# Substitutions in a minibinder against an Aeromicrobium pentapeptide repeat protein

The starting design is a 71-residue minibinder that lays its second and third helices across the strands and neighbouring loops of its target, a pentapeptide repeat-containing protein from Aeromicrobium. All structures and binding outcomes here are computer predictions, not measurements.

Target: METSWRDRLQGLSATATIKHENFAGLDLVSLEPGNYGFDRCDFCAADLRLATLDRRHFFFCDFSRTDLTGASMRGATFAGCNFTDANLTNCDLTGSTLTYVNTGGSNGVTVMTGARLKGARLNGVVAERVVGWHQQ

Starting binder: MEFSDVDNMSDEEKEELVKKMVKELKKRAGDNKEDLEEGEWFVNMYLENSDEPDLAKHILKRFEKFLKKLQ

Modelled complex:
């Protein structure tokens, strides 16, 4: 019997990094993961409304078409992440960092093309080499 | 403090870097549990990726920025 990803994520040690996992399309409403790190995870079209992702670190994660409405991401870091067409309406990105990883090419940049940011809290956001930043 | 010079480090040099990371984390985080947990995550991420110089450099630069916020 497989344990649900919600249960698994909420029980992880803070020092864990989840790598190469597929969360696409999953119901993760109000998720608060126990771990701080995600590397090359697929959240495409996942439902992350009202999730608590404060201070977490995401490397090379796919958030395309992800619903992050009302999610808290205060102080989070997104390096090389794809937010194409993500819904970030009313989310809290206060103090977060949207950045790149230097891979010698373009695959390490964060993409915000088509992302919806209406009502988002952006105080103190650091955006470094972000494609499509502030396109609302 | 600068953690950014990681090319071609020996195992002994990597061990010394980790000791410096832990020392600085304890100094700046004090007893704040969230700061210690996030900092320990950085140390673990460095250890897991220390043989990949580009990613290791990125992790260390983010750790330096994280430490500066702890003042």
């Amino acid at each position: 019997m497989e344990t649900s990803w919600r249960d698994r994520l909420q029980g992880l040690s803070a020092t864990a990094t989840i790598k190469h996992e597929n969360f696409a399309g999953l119901d993760l409403v109000s998720l608060e993961p126990g771990n701080y790190g995600f590397d090359r995870c697929d959240f495409c079209a996942a439902d992350l409304r009202l999730a608590t992702l404060d201070r977490r670190h995401f490397f090379f994660c796919d958030f395309s078409r992800t619903d992050l409405t009302g999610a808290s991401m205060r102080g989070a870091t997104f390096a090389g992440c794809n937010f194409t067409d993500a819904n970030l309406t009313n989310c809290d990105l206060t103090g977060s960092t949207l950045t790149y990883v230097n891979t010698g090419g373009s695959n390490g940049v964060t993409v915000m093309t088509g992302a919806r940011l209406k009502g988002a809290r952006l105080n103190g956001v650091v955006a470094e080499r972000v494609v499509g930043w502030h396109q609302q | 403090m600068e953690f950014s010079d990681v090319d071609n480090m020996s195992d002994e040099e990597k061990e010394e870097l980790v000791k410096k990371m832990v020392k600085e984390l304890k100094k700046r985080a004090g007893d704040n549990k969230e700061d210690l947990e996030e900092g320990e995550w950085f140390v673990n991420m460095y250890l897991e990726n220390s043989d990949e110089p580009d990613l290791a450099k990125h992790i260390l630069k983010r750790f330096e920025k994280f430490l500066k916020k702890l003042q």

On binder helix 2, E34, D35 and E38 form salt bridges with target R55, while E48 pairs with target K19. Between them, binder W41, F42 and M45 cover a patch that includes target T17, Y36, H57 and F59. From helix 3, binder H58, R62 and K65 reach target V101, T97 and E128, respectively. Each mutant is built on and compared with the current lead, meaning the best design so far.

## 1. Y46F and N49Y

The first mutant changes binder Y46 and N49, both on helix 2 and neither in steady contact with the target. It ranks better and becomes the current lead.

The new Y49 lies against target K19 and hydrogen-bonds to both K19 and D39, while F46 makes no lasting contact. The longer reach of tyrosine plausibly helps, though the paired substitutions leave the credit uncertain.

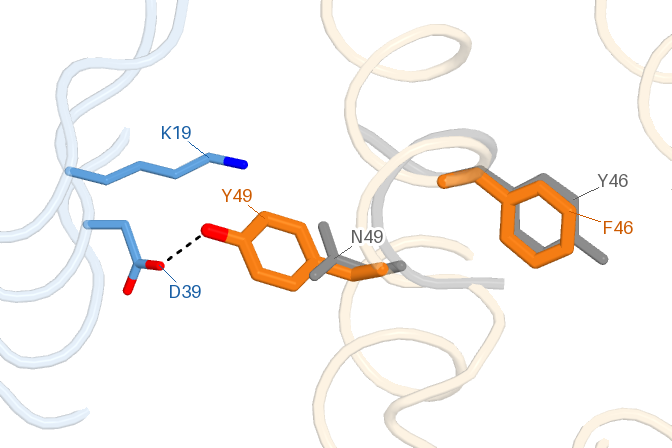
N49Y and Y46F with target K19 and D39; old side chains are gray, new ones orange and target residues blue. In every panel, a dashed line is a polar contact in that particular model; some don't hold up in repeat predictions, and the text doesn't count them.

## 2. D35E and L55Y

Binder D35, on helix 2, pairs with target R55, and binder L55, on helix 3, rests on target F60. With both enlarged, predicted binding is far weaker.

The mutant cannot be placed reliably on the target, so there are no new contacts to inspect. A longer acid could misalign the salt bridge, or tyrosine could crowd F60.

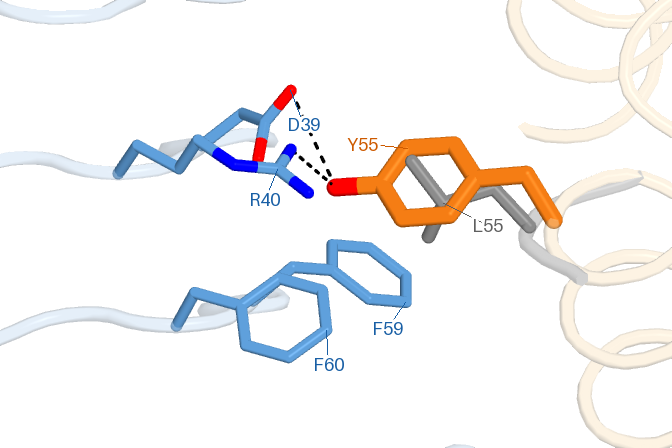
L55Y near target D39, R40, F59 and F60.

## 3. E38D and E48K

Both substitutions fall on helix 2. Binder E38 touches target Y36, forms a salt bridge with R55 and hydrogen-bonds to H57, while binder E48 pairs with target K19. The mutant ranks far worse.

No dependable pose emerges. Shortening one acid may pull it from its partners, and swapping the other for lysine puts like charges together. This pair alone cannot separate the two effects.

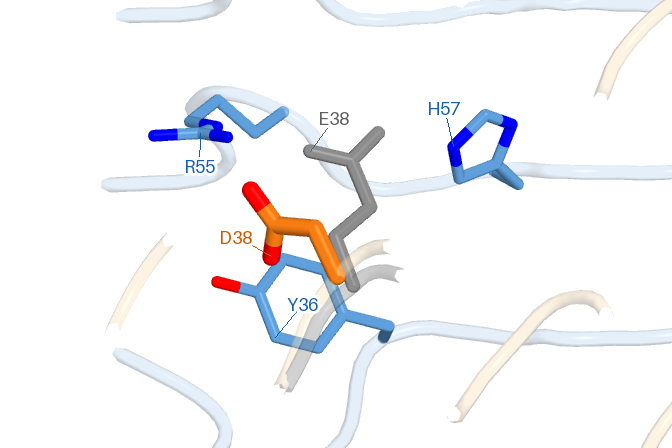
E38D overlaid on the earlier design's pose, with target Y36, R55 and H57.

## 4. E38D

Here E38D comes alone, removing one methylene from the binder side chain that meets target Y36, R55 and H57. Computed binding goes down sharply.

The binder's placement is again uncertain, so E38D is enough for a large loss without E48K. Because aspartate keeps the charge, the likely problem is reach and geometry.

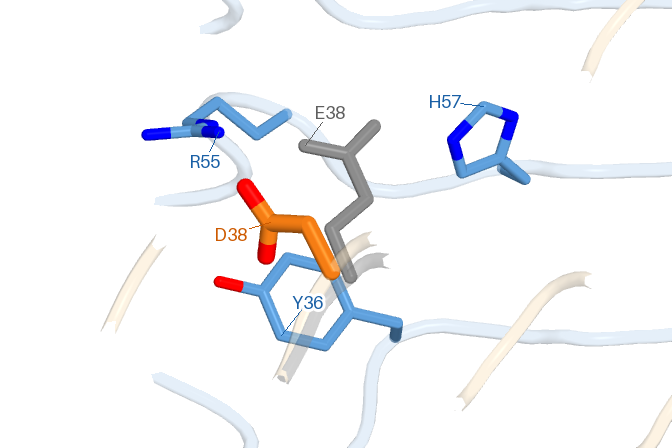
E38D alone, laid onto the earlier pose beside target Y36, R55 and H57.

## 5. M45R

Arginine replaces binder M45, which extends from helix 2 onto target T17 and F59. The substitution is predicted to weaken binding.

The model offers no trustworthy arrangement for this complex. A charged guanidinium group is costly to shield from water, and it probably suits this patch less well than a nonpolar side chain.

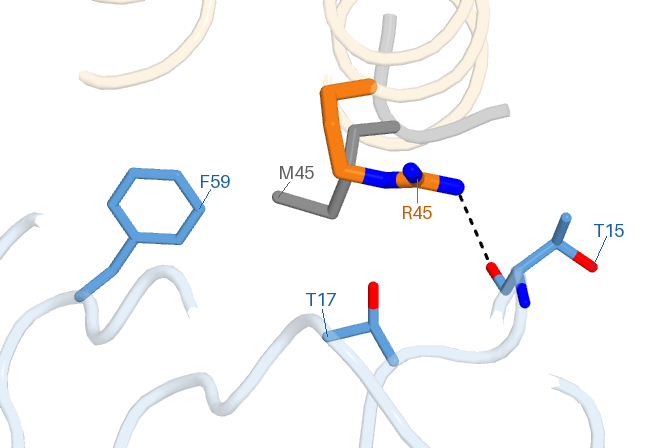
M45R beside target T15, T17 and F59.

## 6. Y49F

This substitution removes the hydroxyl from binder Y49, the residue hydrogen-bonded to target K19 and D39. The mutant is predicted to bind much more weakly, so tyrosine stays.

Its pose is unresolved. The result suggests that the hydroxyl matters beside this charged pair, where a bare ring might displace water without replacing its hydrogen bonds.

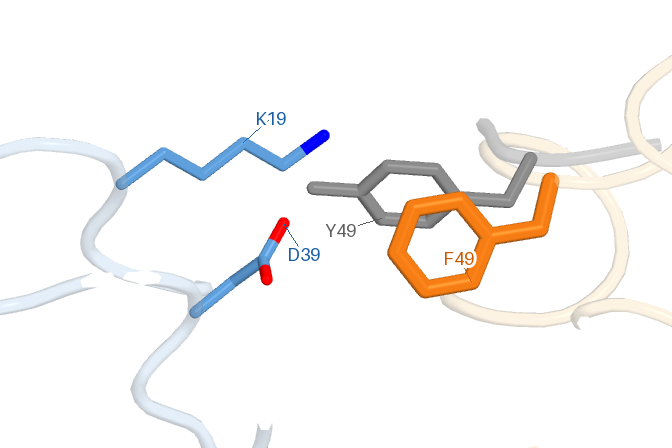
Y49F with target K19 and D39.

## 7. E52D and L55P

Binder E52, in the loop before helix 3, only grazes target R40, while binder L55 sits against target F60. Substituting both gives a design that ranks worse.

Neither new residue holds a target contact. Elsewhere, binder E34 loses its salt bridge to target R55, and binder Y49 loses its packing against target K19 and its hydrogen bond to D39. Proline may disturb helix 3 and shift the binder, although E52D could contribute.

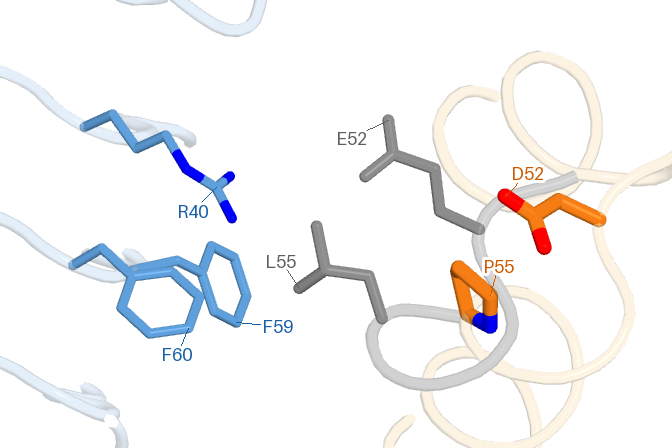
L55P and E52D near target R40, F59 and F60.

## 8. W41L

Leucine takes the place of binder W41, a helix 2 residue that spreads over target T15, Y36, G37, H57 and F59 and hydrogen-bonds to T17. Predicted binding is much weaker.

No bound orientation can be trusted. Leucine is hydrophobic but presumably too small to cover this surface, and its side chain cannot donate a hydrogen bond.

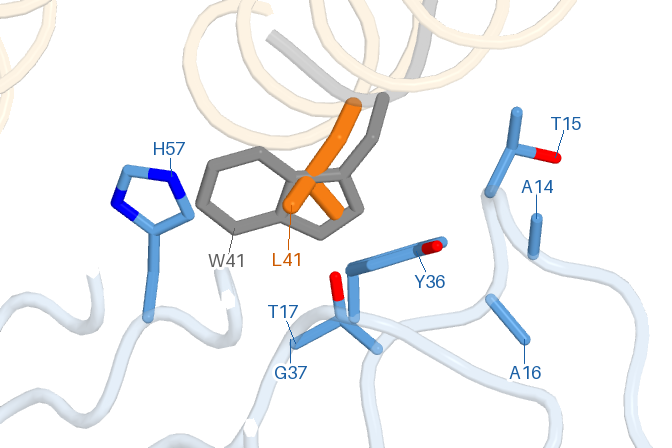
W41L among target residues including T15, T17, Y36, G37 and H57.

## 9. L55E

Binder L55, the leucine against target F60, now becomes an acid. Computed binding is about the same, and the current lead keeps leucine.

E55 forms a salt bridge with target R40, which may offset the lost nonpolar contact. This position appears to have more than one way to engage the target.

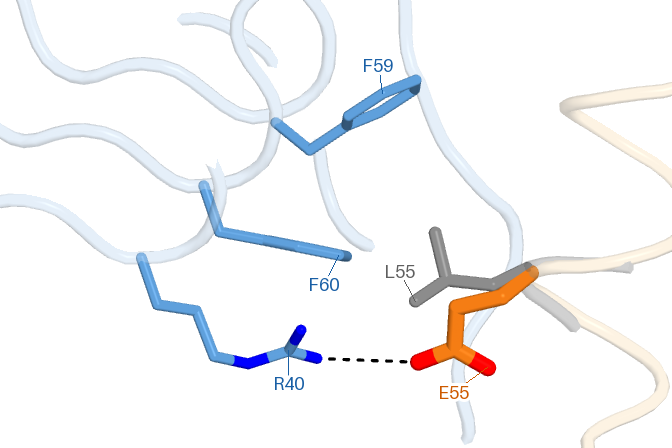
L55E beside target R40, F59 and F60.

## 10. E38D and E40V

This mutant shortens binder E38, the partner of target Y36, R55 and H57, and replaces nearby binder E40, which just brushes target T15. It ranks far worse.

The model settles on no reliable pose. E38D already causes a large drop by itself, so all that can be said of E40V is that it does not rescue it.

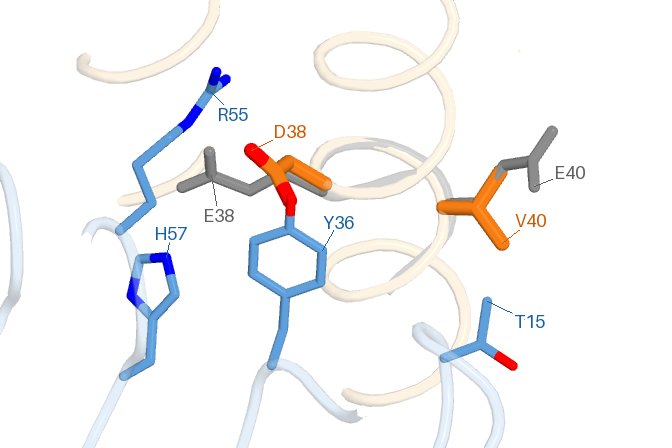
E38D and E40V superimposed on the earlier pose, with target T15, Y36, R55 and H57.

## 11. K20E and E34P

Binder K20, on helix 1, has no stable target contact, and binder E34, on helix 2, forms a salt bridge with target R55. Together the substitutions are predicted to strengthen binding, and both pass into the current lead.

E20 stays out of steady contact, and P34 only skims target Y36 and R55. Farther away, binder R62 gains a salt bridge with target E128. Proline is often tolerated near the start of a helix and might adjust how this one sits, but the local contacts do not explain the gain, and neither substitution is isolated.

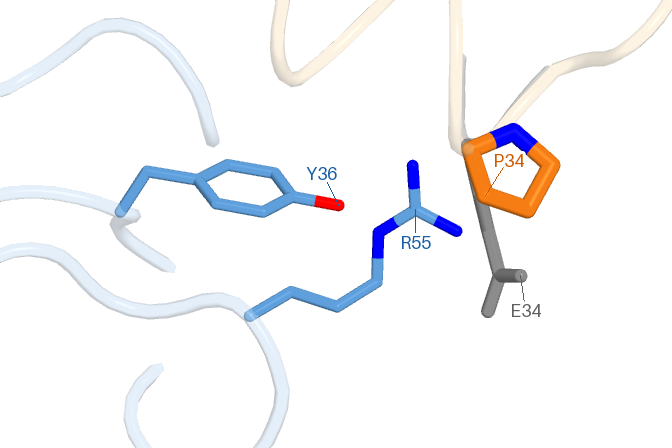
E34P near target Y36 and R55.

## 12. M45F

Phenylalanine replaces binder M45 over target T17 and F59. Computed binding goes up, making this mutant the current lead.

F45 keeps both partners. Binder Y49 now also packs against target D39, binder L55 against target V101, and binder I59 against target F59, though the salt bridge from binder R62 to target E128 disappears. A rigid, uncharged ring probably fills this patch better than methionine or arginine and helps seat its neighbours.

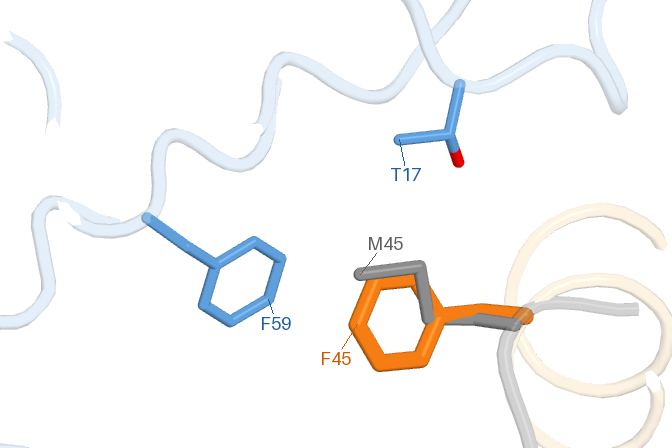
M45F with target T17 and F59.

## 13. F45W and D54T

Binder F45 covers target T17 and F59, while binder D54, on helix 3, lightly touches target V101, N102 and T103. The double mutant is predicted to bind more weakly.

W45 keeps target F59 but loses T17, and T54 grazes only N102. Binder Y49 no longer packs against target D39, and binder L55 comes off target F59 and F60. Tryptophan may be too bulky here, though D54T could share the blame.

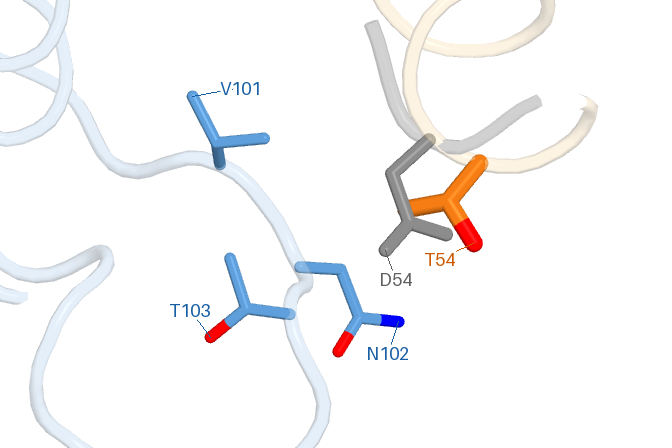
D54T near target V101, N102 and T103.

## 14. P34E and D35N

This mutant restores glutamate at binder P34, which skims target Y36 and R55, and neutralizes binder D35, a salt-bridge partner of R55. The ranking is essentially unchanged, and neither substitution is kept.

E34 regains its salt bridge to target R55, and N35 hydrogen-bonds to the same arginine. The negative charge effectively moves over by one position, so the changes may compensate for each other.

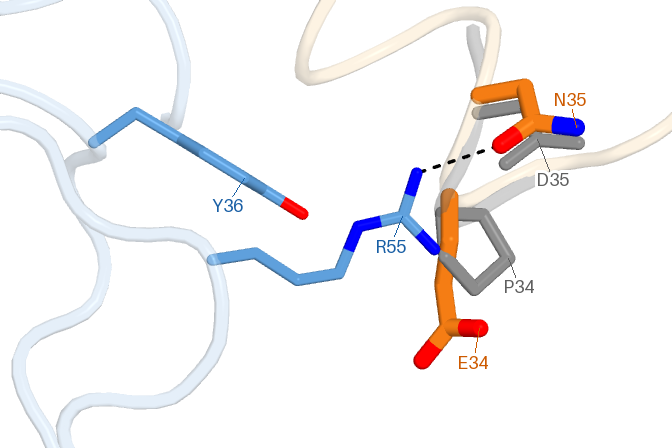
P34E and D35N with target Y36 and R55.

## 15. D35N and E38Q

Amides replace binder D35 and E38, which both pair with target R55; E38 also meets target Y36 and H57. Computed binding goes down steeply.

No credible pose remains. Glutamine has the length of glutamate without its charge, and with proline at binder position 34, none of the original acids is left to pair with R55. That is the likely cause, although the effect of E38Q alone is unknown.

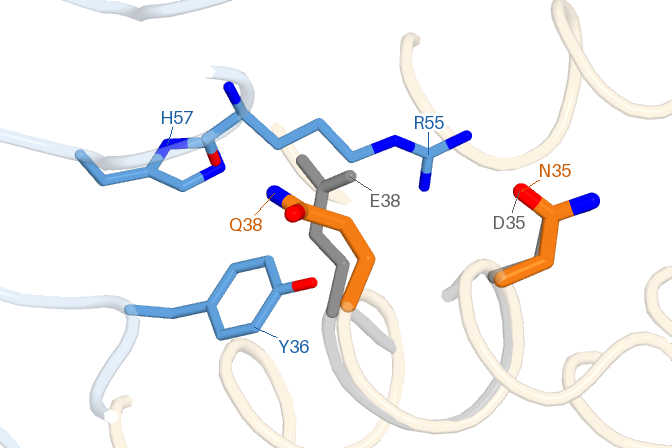
E38Q and D35N placed on the earlier pose, beside target Y36, R55 and H57.

## 16. W41F and D54E

Binder W41 spans target T15, Y36, G37, H57 and F59 and hydrogen-bonds to T17, while binder D54 sits loosely by target V101, N102 and T103. With both substituted, the design ranks far worse.

F41 retains most of the packing but loses target T15 and the bond to T17. Binder N44 also lets go of target T15, and binder E37 of target Y36. Packing gained by binder E54 on target N102 and binder F45 on target D39 does not compensate. Together with W41L, this suggests that the indole's size and hydrogen bond matter, though D54E is not tested separately.

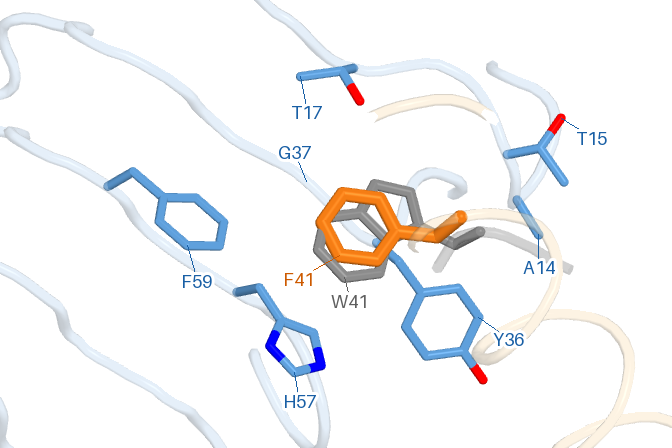
W41F among target residues including T15, T17, Y36, H57 and F59.

## The final design and what the target wants

The best design is mutant 12, which carries K20E, E34P, M45F, Y46F and N49Y. It ranks far better than the start, and its interface is modelled with confidence.

Final binder: MEFSDVDNMSDEEKEELVKEMVKELKKRAGDNKPDLEEGEWFVNFFLEYSDEPDLAKHILKRFEKFLKKLQ

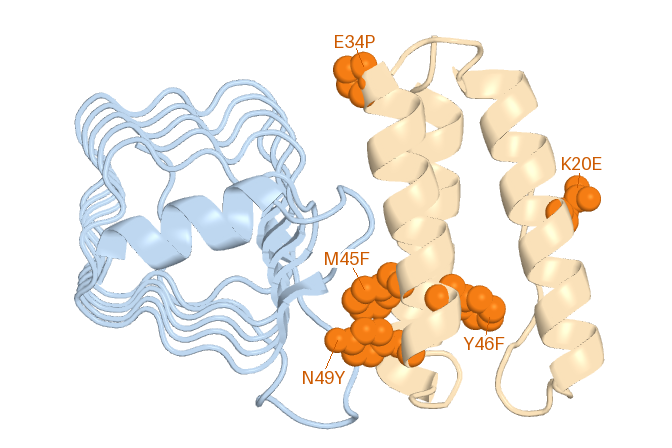
The final complex, with the target in pale blue, the binder in pale orange and side chains that differ from the start as orange spheres.

The predictions favor a helix with an aromatic centre and polar anchors on either side. In the centre, binder position 41 prefers tryptophan, which covers a broad patch and bonds to target T17, and position 45 prefers phenylalanine over target T17 and F59. On one side, binder position 38 calls for glutamate, long enough to engage target Y36, R55 and H57, with a neighbouring acid also pairing with R55. On the other, position 49 favors tyrosine against target K19 and D39, beside the salt bridge from binder E48. Helix 3 completes the interface through binder L55, H58, I59, R62 and K65, although only position 55 is varied among these, and it accepts leucine or glutamate.

The predictions argue against aspartate at binder position 38, a smaller side chain at 41, arginine at 45 and removal of the hydroxyl at 49. On evidence from paired substitutions only, they also discourage neutralizing all the acids that face target R55, tryptophan at binder position 45, and proline or tyrosine at 55.